Designing a minibinder against a Rhizobium Rap1a/Tai family immunity protein

The target is a Rap1a/Tai family immunity protein from Rhizobium, possibly a single domain of it.

Target sequence: MKRWGLALVAAMTASTAQAGFFNGNDLYKNCTQSGSNSFMTGYVSGWVDKWQFDSYHVGEAARQKNKQSAPNADLMVEMVFLGVAIEGDICMPEKATAGQVADVFCKYLKDNPAQRAESGNMLLGKALAASFSCSN

The site combines a helical face, part hydrophobic and part charged, with a neighbouring loop. A 70-residue minibinder covers it with two helices and an N-terminal loop.

Starting binder: MSAESLNRYANSERRRRLHSKQRQAQEIVRQYLEEREAEDPDGEELEALLAELAELLEEIFDDYIEIGKA

In silico complex, binder last:
């Protein structure tokens, strides 16, 4: 058994780059502390707002790029993968509230302590896909 | 932004149709890549898959744009 194999796995689980201001450990503190509800509702609201705008922006940018050059196989394949990555498998109920989404996120963080070192923006996407999948 | 609803942009019915189209597009991509990597790829099949994908992508882009208008 090679030491470098174990070190690589440990580095991957410890995460060396965090693409955001908060990881799941930072955010989970707001789930268990009195008076922190407004922070978490703000966090999830900003995330959902940006997520919905990104869907629109991808569509506009992709349409414009197709007009500038003849579509080709590699570009079309890339557009499918990028669109899926940005959208995720998230179909929010029409009446979902910031409080409800915050509750969903906090339950996910509580249920997945081993994953809390991951970035908060990735974890929220996973939490919403788990609770509001489009496949149901 | 109201605490009562996050979802002024959700447009749930259109978004479900978008995700159905995305799954179709992923399947076309899977078939395209599988045929492209075959030992003797069928060029006519590859062209047919890409034509189908291009048409589907236009529908997907329309849905993205309409979701953003809500």

Initially, binder L6 sits among target S45, V48, T97, A98 and V101. The first binder helix runs past target C91, E87, V84 and V80, while the second lies along M76, R63 and G59. All structures and binding effects here come from computation, not experiment. Each design is built on and compared with the reference, meaning the best sequence so far.

1. A10G + S12A. Binder A10, in the loop, only grazes target M92 and E94, while S12, early in the first helix, hydrogen-bonds to E94 and the M92 backbone. Predicted affinity increases, and this becomes the reference. The G10 backbone now hydrogen-bonds to target E94, and A12 rests against the same residue. Glycine's flexibility may help the loop settle there, though neither replacement is tested alone.

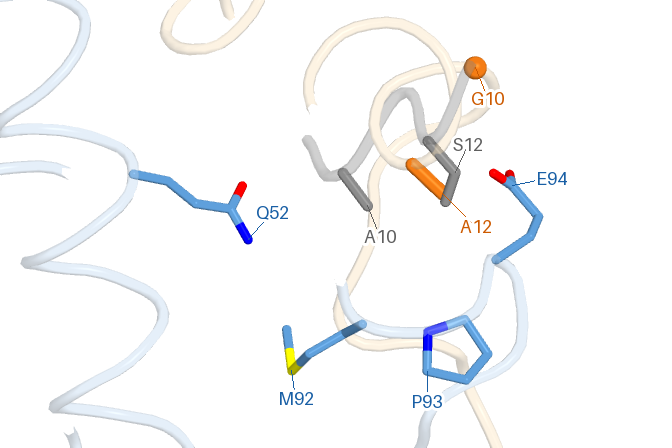
S12A and A10G beside target Q52, M92, P93 and E94, with old side chains gray, new ones orange and target residues blue. In every panel, a dashed line is a polar contact in that particular model; the text counts only contacts that most of the models share.

2. G68L. Near the end of the second helix, binder G68 lightly brushes target Q52 and Y56. The design underperforms in silico and is dropped. Leucine reaches target F53 and Y56, but other contacts disappear, including that of binder L18 with target E87. The added bulk may shift the binder enough to cost more than it gains.

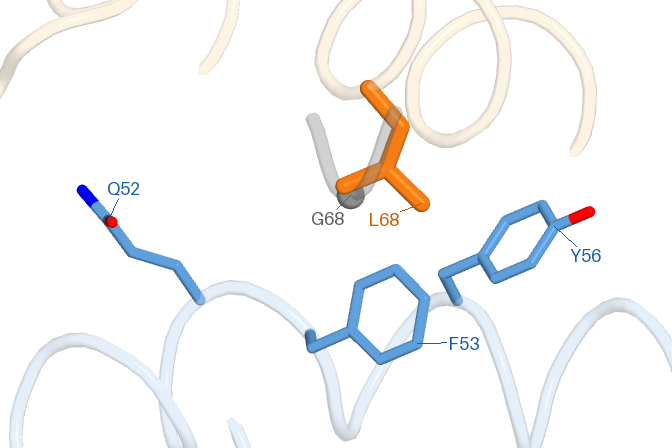
G68L with target Q52, F53 and Y56.

3. R16K + R23E. In the first helix, binder R16 lies against target C91, and R23 has marginal contact with C134. The pair is predicted to boost binding and is carried forward. K16 keeps the C91 contact, and E23 merely skims target S135. The contacts do not explain the gain.

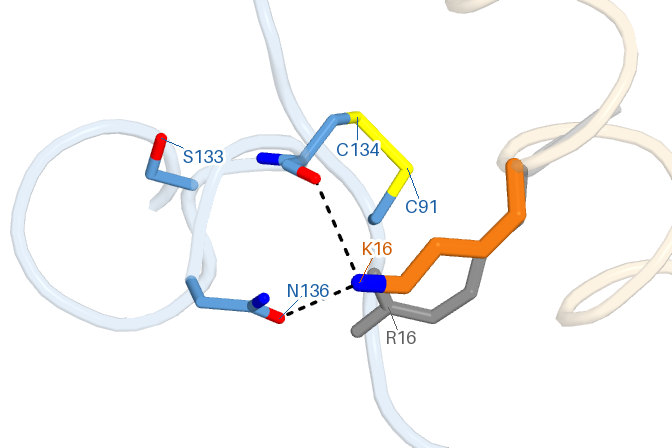
R16K near target C91, S133, C134 and N136.

4. Q26G. Binder Q26, midway along the first helix, leans on target V84. The modelled interaction gets weaker, so glutamine stays. Glycine gives up V84 and hardly reaches target V80. It probably leaves hydrophobic surface uncovered, and its flexibility may also destabilize the helix.

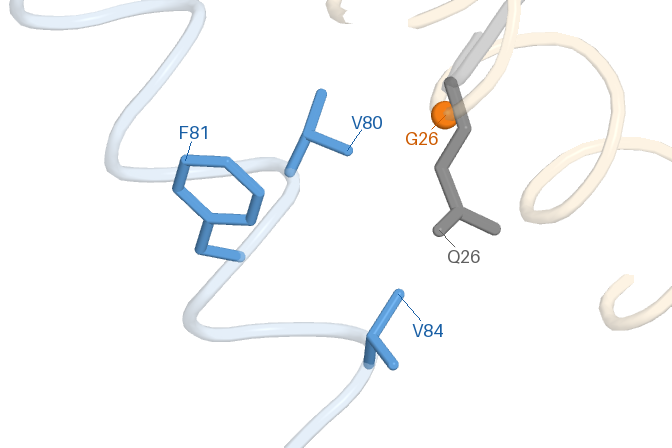
Q26G opposite target V80, F81 and V84.

5. S5Q + I67G. Binder loop residue S5 hydrogen-bonds to the backbone of target E94 and A96 and touches K95; I67, in the second helix, grazes Q52 and S55. Predicted affinity decreases, and the reference stands. Neither new residue holds a lasting contact, and the bond from binder G10 to target E94 disappears. A disturbed loop, a glycine in the helix, or both could be responsible.

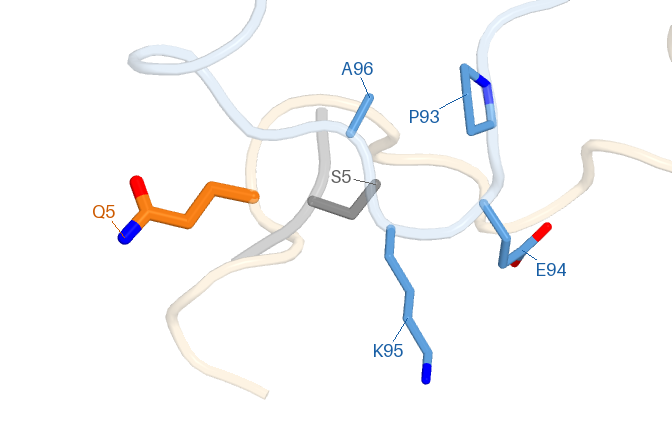
S5Q alongside target P93, E94, K95 and A96.

6. F61M. Binder F61, in the second helix, sits against target A62 and M79. Predicted affinity is essentially unchanged, and F61 remains. Methionine touches the same two residues, which suggests that this patch does not need an aromatic ring.

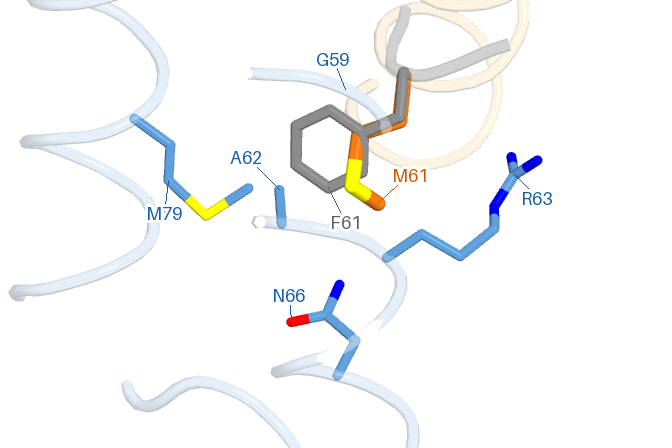
F61M with target G59, A62, R63, N66 and M79.

7. Y64Q. Binder Y64, a turn further along, contacts target S55, V58, G59 and E87. This design outperforms the reference in silico and takes its place. Glutamine keeps the G59 contact, hydrogen-bonds to target E87 and forms a backbone hydrogen bond with Y56. Binder R15 also gains a hydrogen bond to target S55, and binder R8 a salt bridge to target D49. A slimmer, more flexible side chain may let the surrounding interface fit better.

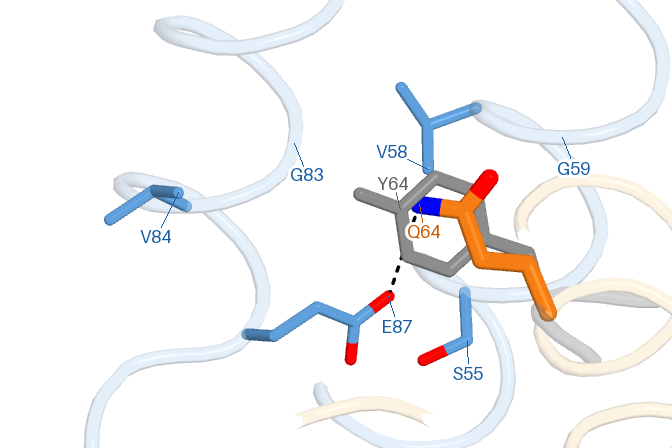
Y64Q among target S55, V58, G59 and E87.

8. S5M + V29I. Binder S5 bonds to the target backbone at E94 and A96, and V29, in the first helix, meets target V77, V80 and F81. The modelled interaction holds level, and neither replacement is kept. M5 loses the hydrogen bonds but still touches target K95, while I29 covers the same hydrophobic patch as valine. A new backbone bond between binder E4 and target A98 may offset the loss.

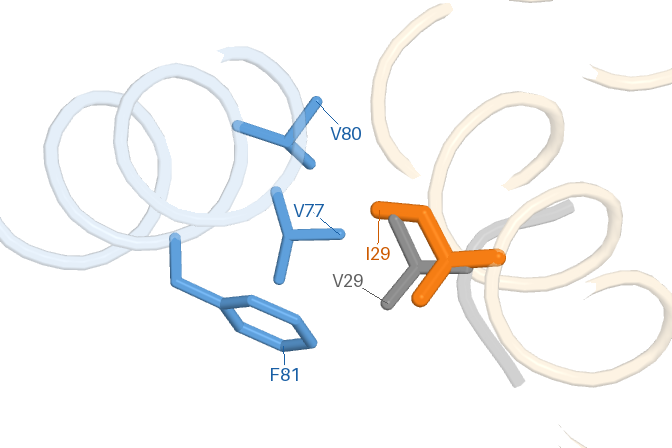
V29I facing target V77, V80 and F81.

9. K16A. Binder K16 rests on target C91. There is no appreciable change in predicted binding, so lysine stays. Alanine scarcely reaches C91, implying that a long, positive side chain contributes little here.

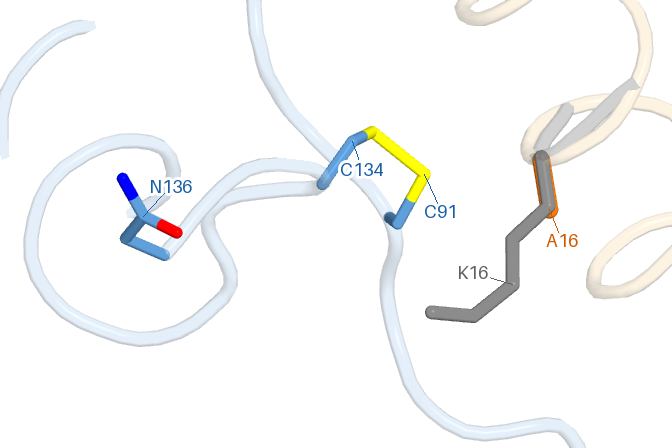
K16A near target C91, C134 and N136.

10. M1Q + F61N. Binder M1 has no stable partner, while F61 in the current reference touches target A62 and R63. The design ties with the reference in silico and is set aside. Q1 remains free, and N61 makes only glancing contacts. New packing of binder L57 on target V80 and binder I65 on target R63 may compensate for the missing ring.

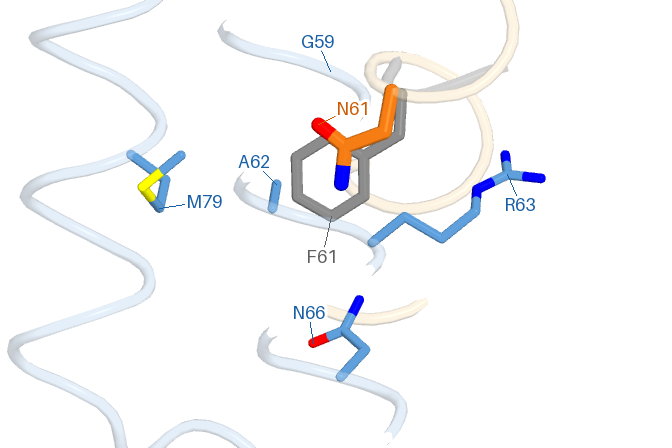
F61N beside target G59, A62, R63, N66 and M79.

11. S5N. Binder S5 touches target K95 and bonds to the backbone on either side of it. Predicted affinity stays about the same, and serine is retained. Asparagine only skims target E94 through T97, but binder E4 again pairs with the backbone of target A98. The serine's hydrogen bonds therefore appear replaceable.

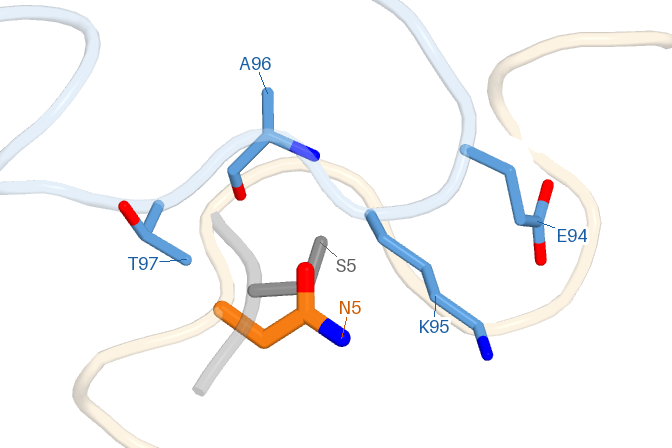
S5N with target E94, K95, A96 and T97.

12. A12K. Binder A12 lies against target E94 and bonds to it through its backbone. The replacement is predicted to leave binding much as it is and is not adopted. Lysine settles on target C91 and M92 and forms no salt bridge with E94, despite their opposite charges. It seems to trade one modest contact for another.

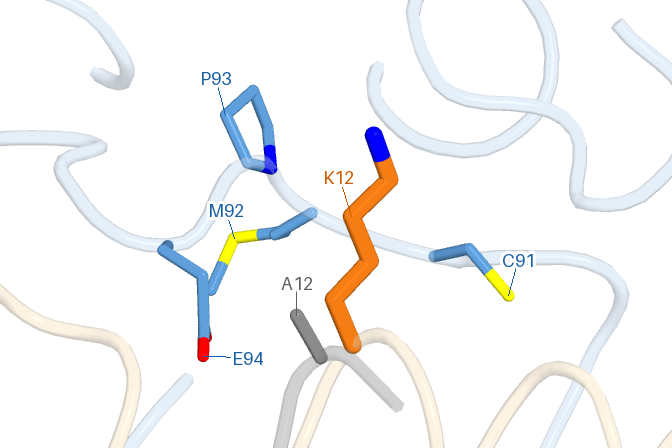
A12K beside target C91, M92, P93 and E94.

13. R8T + A54W. Binder loop residue R8 forms a salt bridge with target D49, and A54, in the second helix, just reaches M76. The modelled interaction is about as strong as before, leaving the reference in place. Tryptophan spreads over target N66, A70, P71 and M76, but T8 loses the D49 bridge and binder E58 loses its bridge to target R63. Gains and losses may cancel, or each may matter little.

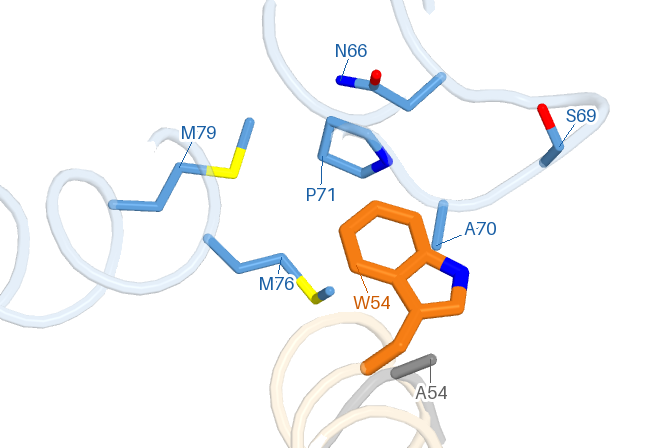
A54W with target N66, A70, P71 and M76.

14. L6Y + Q26Y. Binder L6 nestles among target S45, V48, T97, A98 and V101, with backbone bonds to Q52 and A96; binder Q26 touches target V84. Predicted affinity decreases sharply, and both replacements are discarded. Y26 finds target F81, but Y6 has no lasting contact, and binder N7, R8 and G10 lose polar interactions. Tyrosine is probably too large for the leucine's pocket and dislodges the loop, although Q26Y may share the blame.

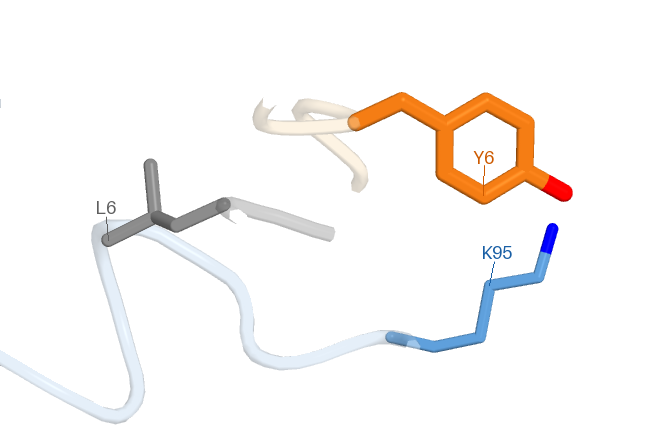
L6Y with target K95, the old binder superimposed on the new pose.

15. R15N + V29M. In the first helix, binder R15 lies on target W51, hydrogen-bonds to S55 and forms a salt bridge with E87; binder V29 covers target V77, V80 and F81. The pair is predicted to diminish binding greatly and is dropped. M29 keeps valine's partners, whereas N15 exchanges all of arginine's for target C91. The likelier cause, though not isolated, is that asparagine lacks arginine's reach and charge.

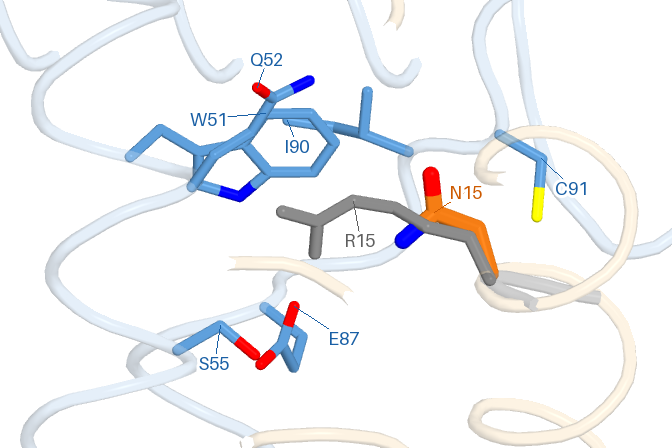
R15N among target W51, S55, E87 and C91.

16. N7P + F61I. Binder loop residue N7 hydrogen-bonds to the backbone of target M92 and P93 and touches E94; binder F61 meets target A62 and R63. In silico the design is on a par with the reference, which stays. Proline, unable to donate a hydrogen bond, loses those contacts, while I61 touches target G59, A62, R63 and M79. Binder Y9 now lies against target V48, M92 and A96, possibly making up the difference.

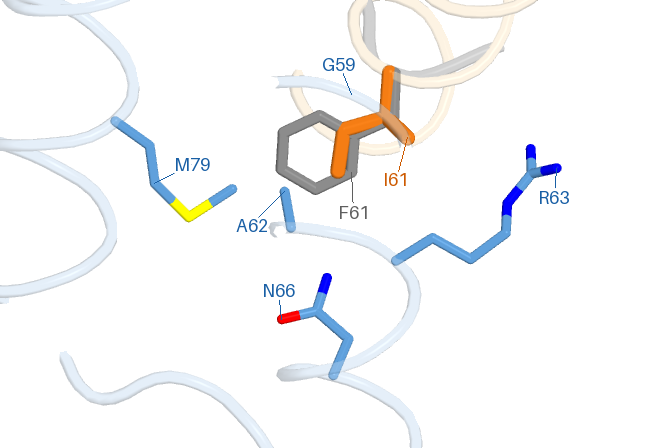
F61I facing target G59, A62, R63, N66 and M79.

17. Q26V + E58Q. Binder Q26 contacts target V84, and binder E58, in the second helix, has a salt bridge and a backbone bond to target R63. Predicted affinity hardly moves, so neither is carried forward. V26 rests on target F81, and Q58 disengages. The E58 bridge looks dispensable, and valine may supply packing at position 26 that glycine cannot.

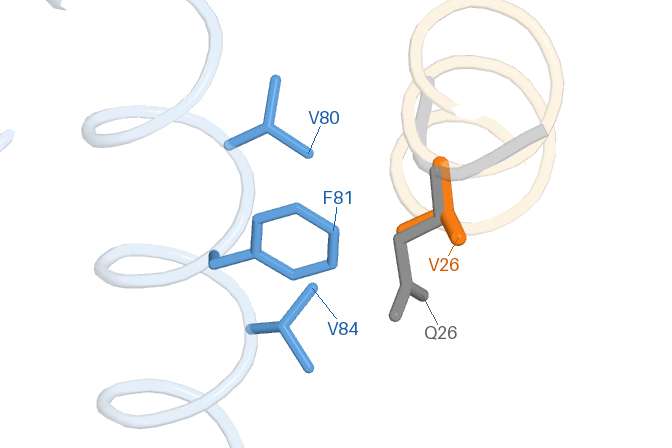
Q26V opposite target V80, F81 and V84.

18. Q64M. Binder Q64 touches target G59 and hydrogen-bonds to E87 and the Y56 backbone. Modelled binding is comparable, and glutamine remains. Methionine lies against target S55, V58 and G59, with a backbone bond to S55. Since it does as well without bonding to E87, glutamine's advantage over tyrosine may come mainly from removing the bulky ring.

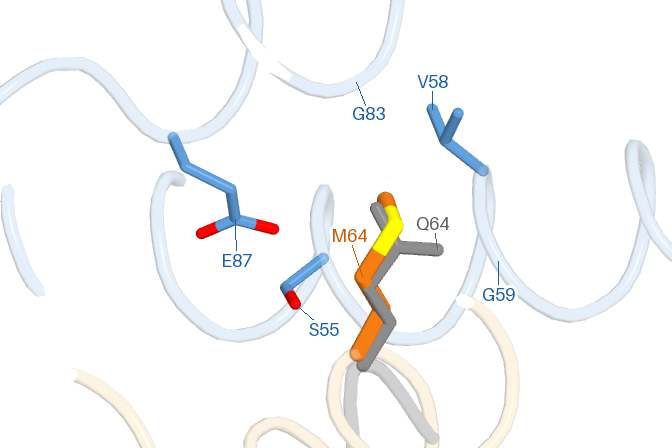
Q64M among target S55, V58, G59, G83 and E87.

19. E4M + Q22K. Binder loop residue E4 brushes target A96 and T97; Q22, in the first helix, hydrogen-bonds to the backbone of target G83 and touches V84 and E87. The modelled interaction gets much weaker, and the reference is kept. M4 remains peripheral. K22 gains a salt bridge to E87 but loses the G83 bond, while binder L18 and H19 lose contact with target E87 and D89, respectively. Lysine plausibly unsettles this stretch of helix, though an effect of E4M cannot be excluded.

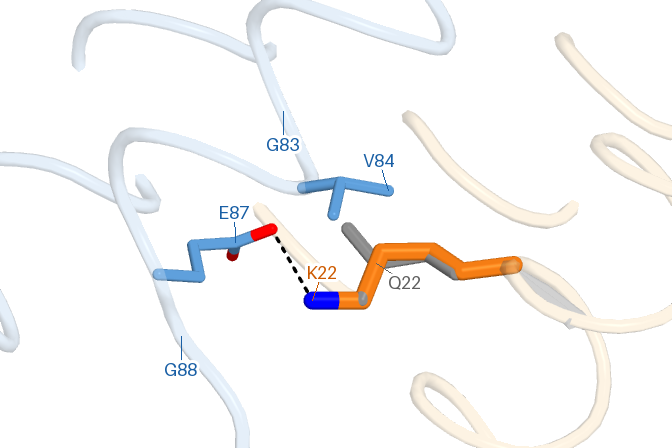
Q22K beside target G83, V84, E87 and G88.

The best overall is design 7, which carries A10G + S12A + R16K + R23E + Y64Q. Its predicted affinity is far above that of the starting binder, and its interface is modelled with confidence.

Final binder: MSAESLNRYGNAERRKRLHSKQEQAQEIVRQYLEEREAEDPDGEELEALLAELAELLEEIFDDQIEIGKA

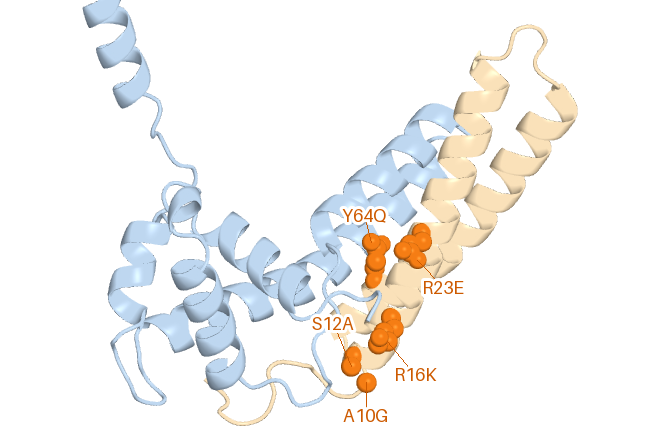
The whole final complex, with the target pale blue, the binder pale orange and side chains that differ from the start as orange spheres.

The predictions favor a binder that keeps leucine at position 6 for the pocket around target V48 and V101, arginine at 15 to span target W51, S55 and E87, and glutamine at 22 for the target G83 backbone. Each of these assignments is inferred from a paired replacement. Hydrophobic binder residues A25, V29, L50, L53 and L57 cover the target helix from A73 to F81, and position 26 appears to need a side chain that reaches target V84 or F81. At binder position 64, flexible glutamine or methionine is preferred to tyrosine, and G10 with A12 and K16 with E23 are favored as pairs.

Binder positions 16 and 61 accept varied side chains. The predictions argue against glycine at 26 and leucine at 68 and, less directly, against tyrosine at 6, a short neutral residue at 15, lysine at 22 and the combination S5Q + I67G. They favor preserving the fit of the loop and first helix over adding a salt bridge or hydrophobic contact at its expense.